# Editing a nanobody against an ASCH domain protein

The target is an ASCH domain-containing protein from Dellaglioa, and the sequence used may be just one domain of it. The site is a largely acidic surface, built from loops and strands bordered by helices, with aromatic side chains among the charges. The binder is a 121-residue nanobody.

Target sequence: MTIYEYWQAFKKANNIEHDNYDAWAFGATKKTSLELGQLVLDGLKTATSSAYGLYFDEEPMPKVGDYNVIVDYKDNPMAITKTTKVYTTPYNEVTEAHAFLEGEGDRTLAYWRSVHQPFFEEDLESVNKKFDETMPVLCEEFELVFPTETTEA

Starting nanobody: QVQLVETGGGSVQAGDSLTLSCAASERIDSFAVVGWYRQVPGKEREPVAALFTRDGTTNYADSVEGRFTISRDNAKNTMYLRMSSLKPEDTAVYYCAARRGLGGRGRFFYWGQGTQVTVSS

Modelled complex:
Amino acid sequence: MTIYEYWQAFKKANNIEHDNYDAWAFGATKKTSLELGQLVLDGLKTATSSAYGLYFDEEPMPKVGDYNVIVDYKDNPMAITKTTKVYTTPYNEVTEAHAFLEGEGDRTLAYWRSVHQPFFEEDLESVNKKFDETMPVLCEEFELVFPTETTEA
Amino acid sequence: QVQLVETGGGSVQAGDSLTLSCAASERIDSFAVVGWYRQVPGKEREPVAALFTRDGTTNYADSVEGRFTISRDNAKNTMYLRMSSLKPEDTAVYYCAARRGLGGRGRFFYWGQGTQVTVSS
Repeated sequence: MTIYEYWQAFKKANNIEHDNYDAWAFGATKKTSLELGQLVLDGLKTATSSAYGLYFDEEPMPKVGDYNVIVDYKDNPMAITKTTKVYTTPYNEVTEAHAFLEGEGDRTLAYWRSVHQPFFEEDLESVNKKFDETMPVLCEEFELVFPTETTEA
Repeated sequence: QVQLVETGGGSVQAGDSLTLSCAASERIDSFAVVGWYRQVPGKEREPVAALFTRDGTTNYADSVEGRFTISRDNAKNTMYLRMSSLKPEDTAVYYCAARRGLGGRGRFFYWGQGTQVTVSS
């Protein structure tokens, strides 16, 4: 099923008449896209974060109410989420509560930092920027809206 | 797989117009950002134009602003770069590109094979 077909199925089931969604995968690898997408389906992942410095000045920012089609590394649709909170915070001020909502590993801030610092360093390097512990991180919270039944892992 | 295929390149004279097309394997609005890049041999690939599909906002390199226009047609799975008032400095291989996800979300960046544009004085 294509991303567009998956959105049409959600749209029809929910009486939505627009095609306003953003489709994307978590992480940077086959493994992370599948694992993090599954955490959303399992109800364990309800937040995500990205380096703010990767946004272009003119690029529209994520906002509350946005629909997201979560895909795997081959662009296969896994889930649809609706963004419920958006905020920017310095990397070194990301909270234990946020790390828990991201659902990764043991769900601790220590684990979150151990995987996110190298991730952000690599991403920022791709645009000739440097990781800095005070850099802004864009944090989002979301809810799973499709499929509407809990998927067994 | 996502596939992007450029067409419309060629040789023209300074002052001429040329339109590049990029046929995609899916709707253009399925990507968060679509755009055109160009590369002169021996130099790094540089951005030319971008279109943010969510709100239609466009961005252009200073060297092409006012002369080039990016657009798309979702029904045809195609984006375009209309180039007018071409200069010899616009000679390059032009690549279409697409990205899923806004900003720091985006990971899976896709590229076409490129099309040559040559502008003679």

Residues are numbered sequentially along each chain, not by an antibody scheme. All structures and binding outcomes here were predicted by computer, and none was measured.

At the start, the nanobody's CDR3 loop made most of the contacts, setting arginines against the target's Asp22, Glu59, Asp75, Asp123 and Glu140. CDR2 lay along the target loop around Pro60, and CDR1 reached Tyr4 and Tyr21. Each step edited the template, meaning the best design so far, and was compared with it.

## Step 1: Arg107Lys

Arg107, in CDR3, rested on the target's Gly27, Ala28 and Phe119 and formed a salt bridge with Asp123. Lysine in its place ranked about level, so the template stayed. It reproduced both the packing and the salt bridge, suggesting that arginine's guanidinium group was not essential here.

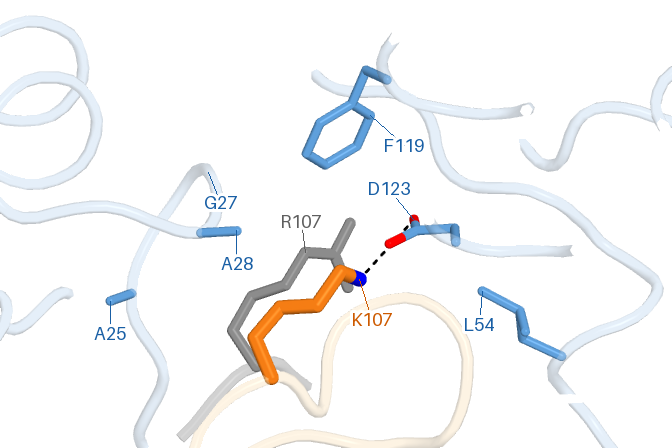
Arg107Lys near the target's Ala28, Phe119 and Asp123, with the old side chain gray, the new one orange and target residues blue. These views use one predicted model apiece and draw its polar contacts as dashes; a bond that most other predictions lack is treated as absent in the text.

## Step 2: Gly101Thr/Gly104Tyr

Two CDR3 glycines gained side chains. Gly101 had shared a backbone hydrogen bond with the target's Ala23, while Gly104 grazed Ser50, Leu54, Tyr55 and Asp123. The predicted effect was strongly negative, and the pair was dropped. The variant could not be placed reliably on the target. Glycine permits tight turns and close approach, and either edit might have prevented these.

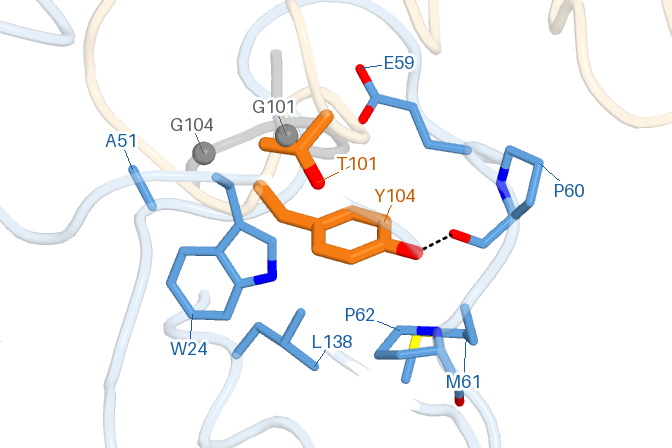
Gly101Thr/Gly104Tyr with the target's Trp24, Ala51, Glu59 and Pro62.

## Step 3: Ser30Asp

In CDR1, Ser30 hydrogen-bonded to the target's Tyr21. Changing it to aspartate was predicted to boost binding, and this design became the template. Asp30 kept the bond and added packing against Ile3 and Tyr21, while the binder's Arg27 also gained a bond to Tyr21. A carboxylate is a good acceptor for a tyrosine hydroxyl, which probably helped settle the loop.

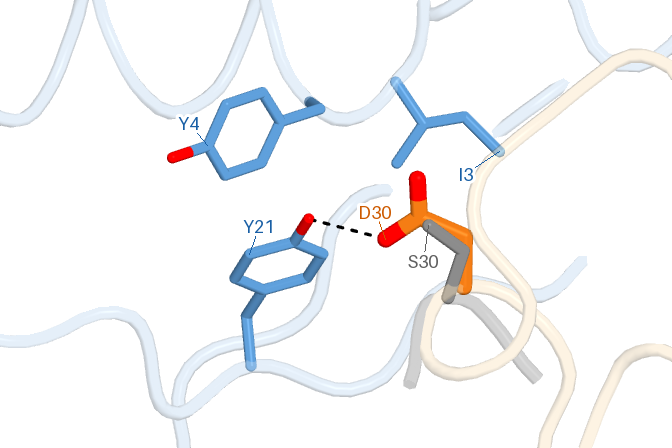
Ser30Asp beside the target's Ile3, Tyr4 and Tyr21.

## Step 4: Arg105Tyr

Arg105, in CDR3, lay against the target's Trp24 and Pro62, hydrogen-bonded to Asn68 and paired with Glu140. The tyrosine variant ranked far lower and was discarded. The nanobody shifted, Tyr105 met Gly27 and Phe119 instead, and CDR1 lost contacts with Ile3 and Tyr21. Arginine's combination of reach, charge and hydrogen-bond donors seems to have anchored the pose.

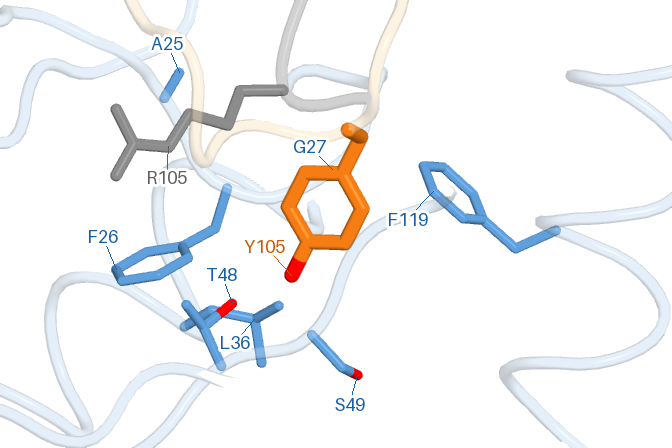
Arg105Tyr with the target's Ala25, Phe26, Gly27 and Phe119.

## Step 5: Arg100Trp/Arg107Met

Both edits removed a positive charge from CDR3. Arg100 had touched the target's Ile3, Ala23 and Trp24 and bridged to Asp75; Arg107 had touched Ala28 and bridged to Asp123. Together the edits were expected to reduce affinity sharply, and neither was kept. No dependable pose emerged. Leaving two aspartates without partners is a plausible cause, though tryptophan's bulk may also have mattered.

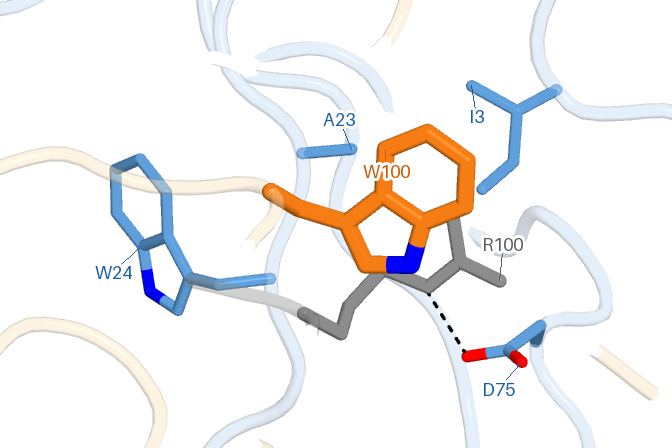
Arg100Trp among the target's Ile3, Ala23, Trp24 and Asp75.

## Step 6: Val33Lys/Asp55Ser

Val33, in CDR1, only brushed the target's Glu59, as Asp55, in CDR2, did Pro60. With lysine and serine at these positions the design ranked higher, and both edits entered the template.

Lys33 found no consistent partner and Ser55 remained marginal, although the binder's Leu102 gained packing and a backbone hydrogen bond at the target's Asp22. The edited residues' own contacts do not explain the gain. Both edits made the nanobody more positive, which may suit this acidic surface, but their shares could not be separated.

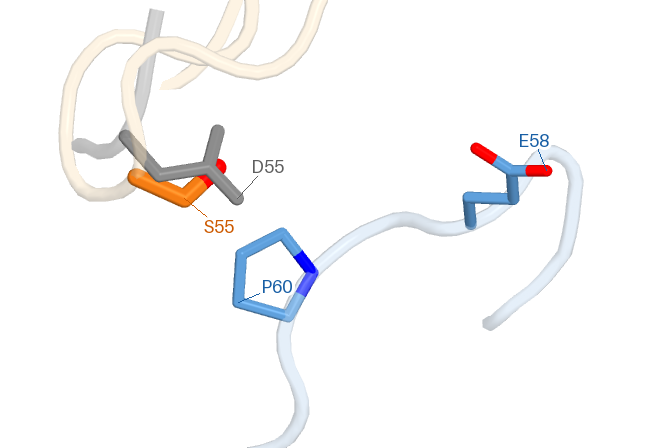
Asp55Ser near the target's Glu58 and Pro60.

## Step 7: Asp30Ile/Ser55Asp

Asp30, which touched the target's Ile3 and bonded to Tyr21, became isoleucine, and Ser55, at the edge of Pro60, reverted to aspartate. These edits were predicted to diminish binding and were not retained. Ile30 still met Ile3 but lost Tyr21, having no polar group to offer, while Asp55 settled against Pro60. The missing hydrogen bond, the return of an acid near an acidic loop, or both could have been responsible.

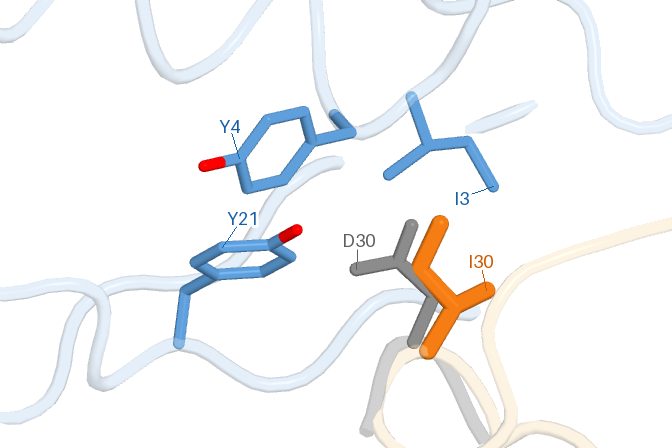
Asp30Ile beside the target's Ile3, Tyr4 and Tyr21.

## Step 8: Ala32His

Ala32, in CDR1, made only a glancing contact with the target's Asp22. Histidine there had a large negative predicted effect, so alanine stayed. His32 hydrogen-bonded to Glu59 and pressed on Glu59 and Pro60, but the binder's Leu102 lost its packing on Asp22. The larger side chain may have crowded CDR3, showing how a design can gain contacts and still fare badly.

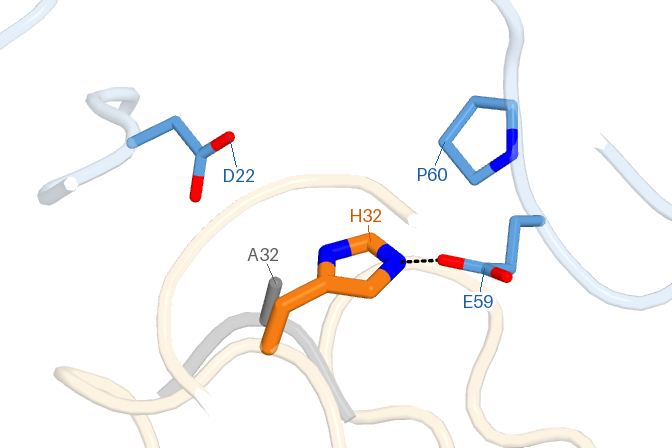
Ala32His with the target's Asp22, Glu59 and Pro60.

## Step 9: Gly103Glu

Gly103, in CDR3, hydrogen-bonded through its backbone to the target's Glu59. Glutamate left the ranking essentially unchanged and was not adopted. It preserved that bond and reached Leu54 and Phe56, but brought its negative charge close to Glu59. There was evidently room for a side chain, with the added packing perhaps offset by repulsion and by contacts lost at the binder's Arg100 and Leu102.

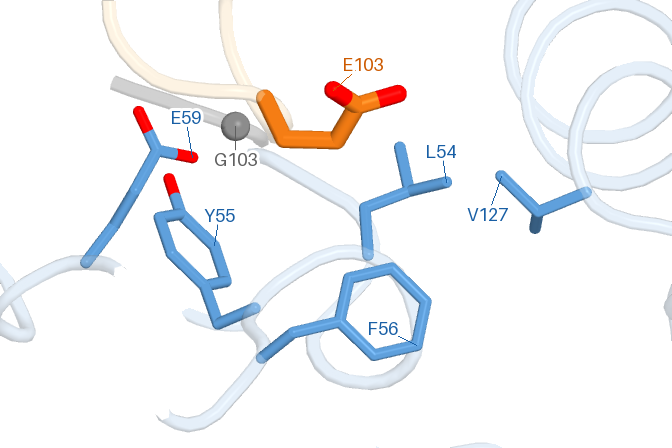
Gly103Glu near the target's Leu54, Phe56 and Glu59.

## Step 10: Ala32Ile/Gly104Lys

Two small residues were enlarged: Ala32, just within reach of the target's Asp22, and Gly104, which skimmed Ser50, Ala51, Leu54 and Tyr55. The variant ranked much lower and was set aside. Its position on the target was uncertain. Crowding at either site is a reasonable inference, and adding a positive charge did not rescue the design despite the acidic surface.

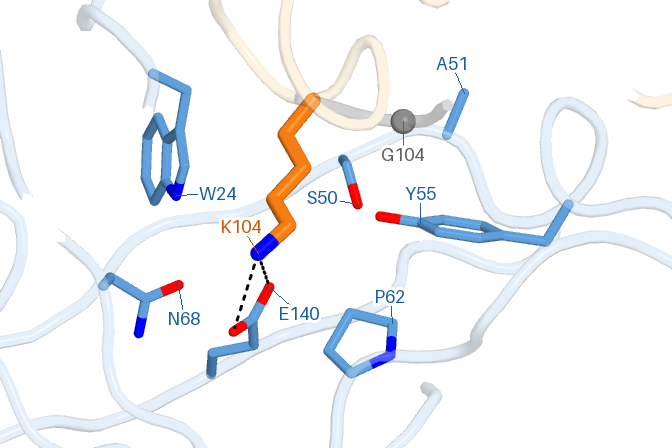
Gly104Lys with the target's Trp24, Ser50, Ala51, Tyr55 and Glu140.

## Step 11: Asn59Val/Arg100Tyr

Asn59, in CDR2, scarcely reached the target's Asp57, whereas Arg100 lay on Ile3 and Ala23 and formed a salt bridge with Asp75. Substituting valine and tyrosine was expected to reduce affinity, leaving the template as it was. Val59 rested on Glu58, and Tyr100 kept the arginine's packing without its salt bridge. The lost charge is a likely cause, though the valine was not tested alone.

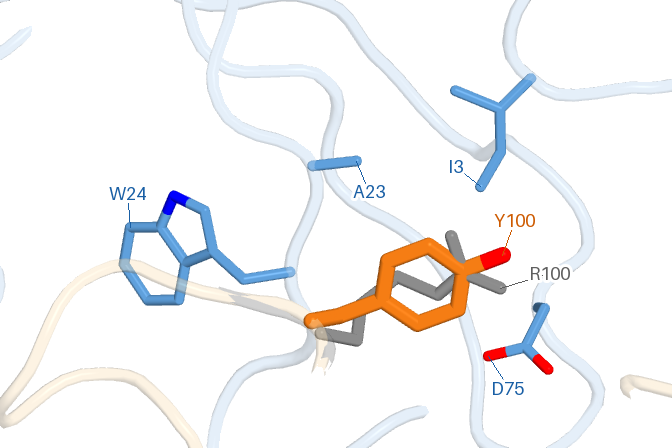
Arg100Tyr among the target's Ile3, Ala23, Trp24 and Asp75.

## Step 12: Arg100Lys/Arg107His

Arg100 still bridged to the target's Asp75 beside Ile3 and Ala23, while Arg107 now merely packed against Asp123. The predicted effect of lysine and histidine at these positions was positive, and the pair was carried forward as the template.

Lys100 preserved the salt bridge and lay along Ala23 and Trp24. His107 hydrogen-bonded to Asp123 and fitted against Ala28 and Phe119. These more compact side chains may have sat better while still giving each aspartate a partner, although neither can be credited individually.

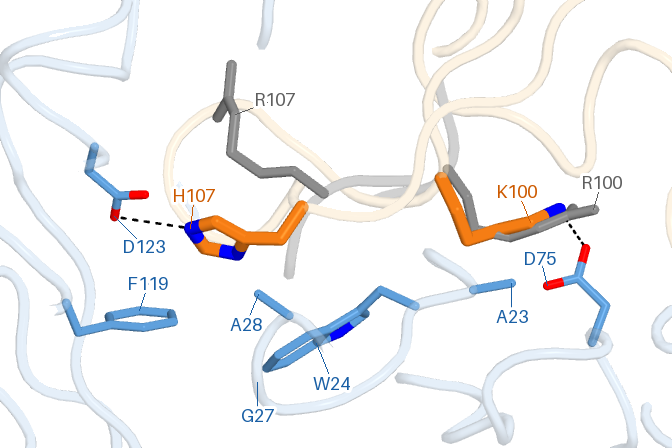
Arg100Lys/Arg107His with the target's Trp24, Ala28, Asp75, Phe119 and Asp123.

## Step 13: Phe108Lys

The ring of Phe108, in CDR3, covered the target's Ala25, Gly27, Ala28, Thr29 and Tyr73. Lysine was predicted to make little difference to binding, and phenylalanine remained. Lys108 kept only the packing on Ala25, but gained a hydrogen bond to the Tyr73 backbone and a salt bridge with Asp75. The polar gains apparently balanced the lost ring contacts.

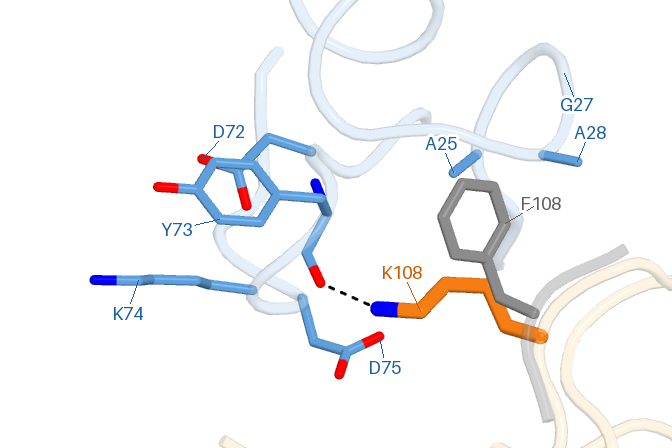
Phe108Lys near the target's Ala25, Tyr73 and Asp75.

## Step 14: Ala32Gln/Phe52Trp

Ala32 lightly touched the target's Asp22 and Glu59, and Phe52, in CDR2, leaned on Glu58 and Glu59. Enlarging them to glutamine and tryptophan was predicted to diminish binding greatly, and the edits were dropped. The model found no convincing pose. The result matched the earlier enlargements of position 32, so it says little about tryptophan at 52 by itself.

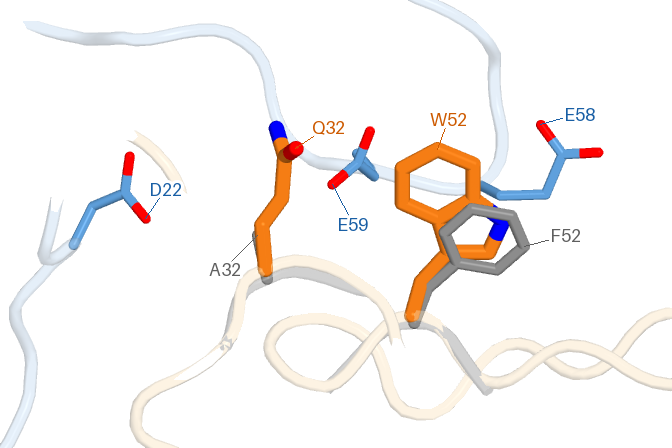
Ala32Gln/Phe52Trp laid onto the template's pose, with the target's Asp22, Glu58 and Glu59.

## Step 15: Phe108Tyr

This edit added a hydroxyl to Phe108, the ring spanning the target's Ala25, Gly27, Ala28, Thr29 and Tyr73. The design ranked neither clearly higher nor lower, and the template stood. Tyr108 retained all the packing and hydrogen-bonded to the backbone of Phe26, Ala28 and Thr29. Those bonds may only have repaid the cost of removing water from the polar groups.

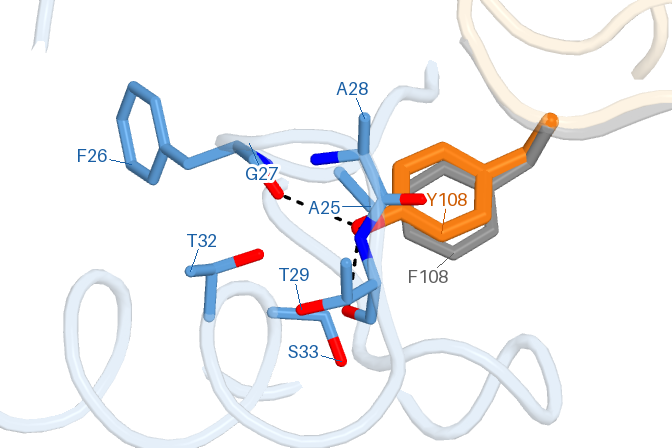
Phe108Tyr against the target's loop from Ala25 to Thr29.

## Step 16: Phe52Glu

Phe52, lying against the target's Glu58 and Glu59, was replaced by glutamate. The change was expected to reduce affinity and was not kept. Glu52 lost the ring's packing and sat near the like charge of Glu59, while the binder's Arg54, Ser55 and Thr57 lost contacts with the same loop. Repulsion and poorer packing probably loosened CDR2.

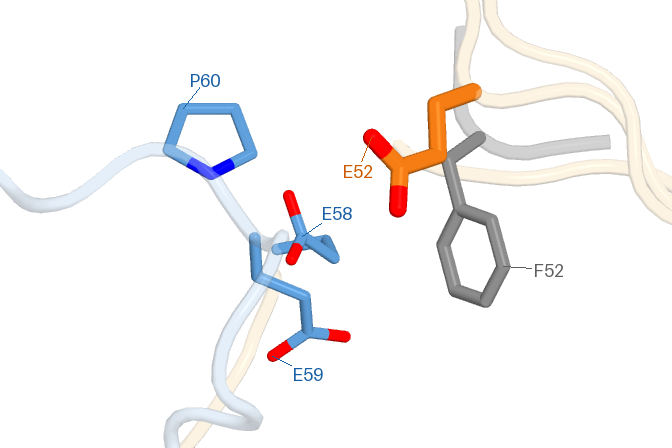
Phe52Glu beside the target's Glu58, Glu59 and Pro60.

## Step 17: Gly104Met

Gly104 lay in faint contact with the target's Ser50, Ala51, Leu54, Tyr55 and Asp123. With methionine there the design ranked far lower, so glycine stayed. No trustworthy pose was obtained. This single edit implicated position 104 directly, in agreement with the tyrosine and lysine variants: the loop probably needed glycine's small size or its backbone freedom.

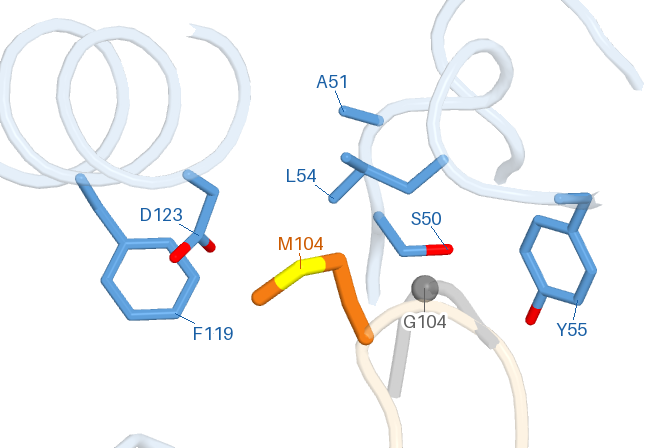
Gly104Met with the target's Ser50, Ala51, Leu54, Tyr55 and Asp123.

## The resulting design

The best design came from step 12 and carried Ser30Asp/Val33Lys/Asp55Ser/Arg100Lys/Arg107His. It ranked far higher than the starting nanobody, and its interface was modelled with confidence.

Final nanobody: QVQLVETGGGSVQAGDSLTLSCAASERIDDFAKVGWYRQVPGKEREPVAALFTRSGTTNYADSVEGRFTISRDNAKNTMYLRMSSLKPEDTAVYYCAARKGLGGRGHFFYWGQGTQVTVSS

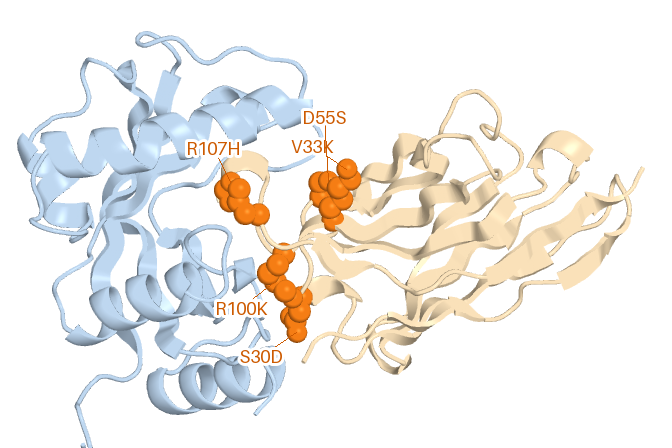
The final complex, with the target pale blue, the nanobody pale orange and side chains differing from the start as orange spheres.

## What this target wants from a binder

The predictions favor a CDR3 that supplies partners for the target's acids. In the final model, Arg105 paired with Asp22 and Glu140 beside Trp24, and Arg99, which was never edited, paired with Glu59. Position 100 did best with a positive side chain facing Asp75, and position 107 with a hydrogen-bond donor facing Asp123. Position 108 was more permissive, accepting an aromatic ring on the target's Ala25 to Thr29 loop or a lysine reaching Asp75.

Outside CDR3, the predictions favor aspartate at 30 for the target's Tyr21 and phenylalanine at 52 against Glu58 and Glu59. Lysine at 33 with serine at 55 also helped, possibly through overall charge.

They argue against enlarging the binder's Ala32 or Gly104, replacing Arg105 with an aromatic ring, or putting an acid at 52. Gly101 is best left alone too, though it was never tested singly. Small residues that hardly touched the target were among the least tolerant of change, and extra contacts alone did not ensure better predicted binding.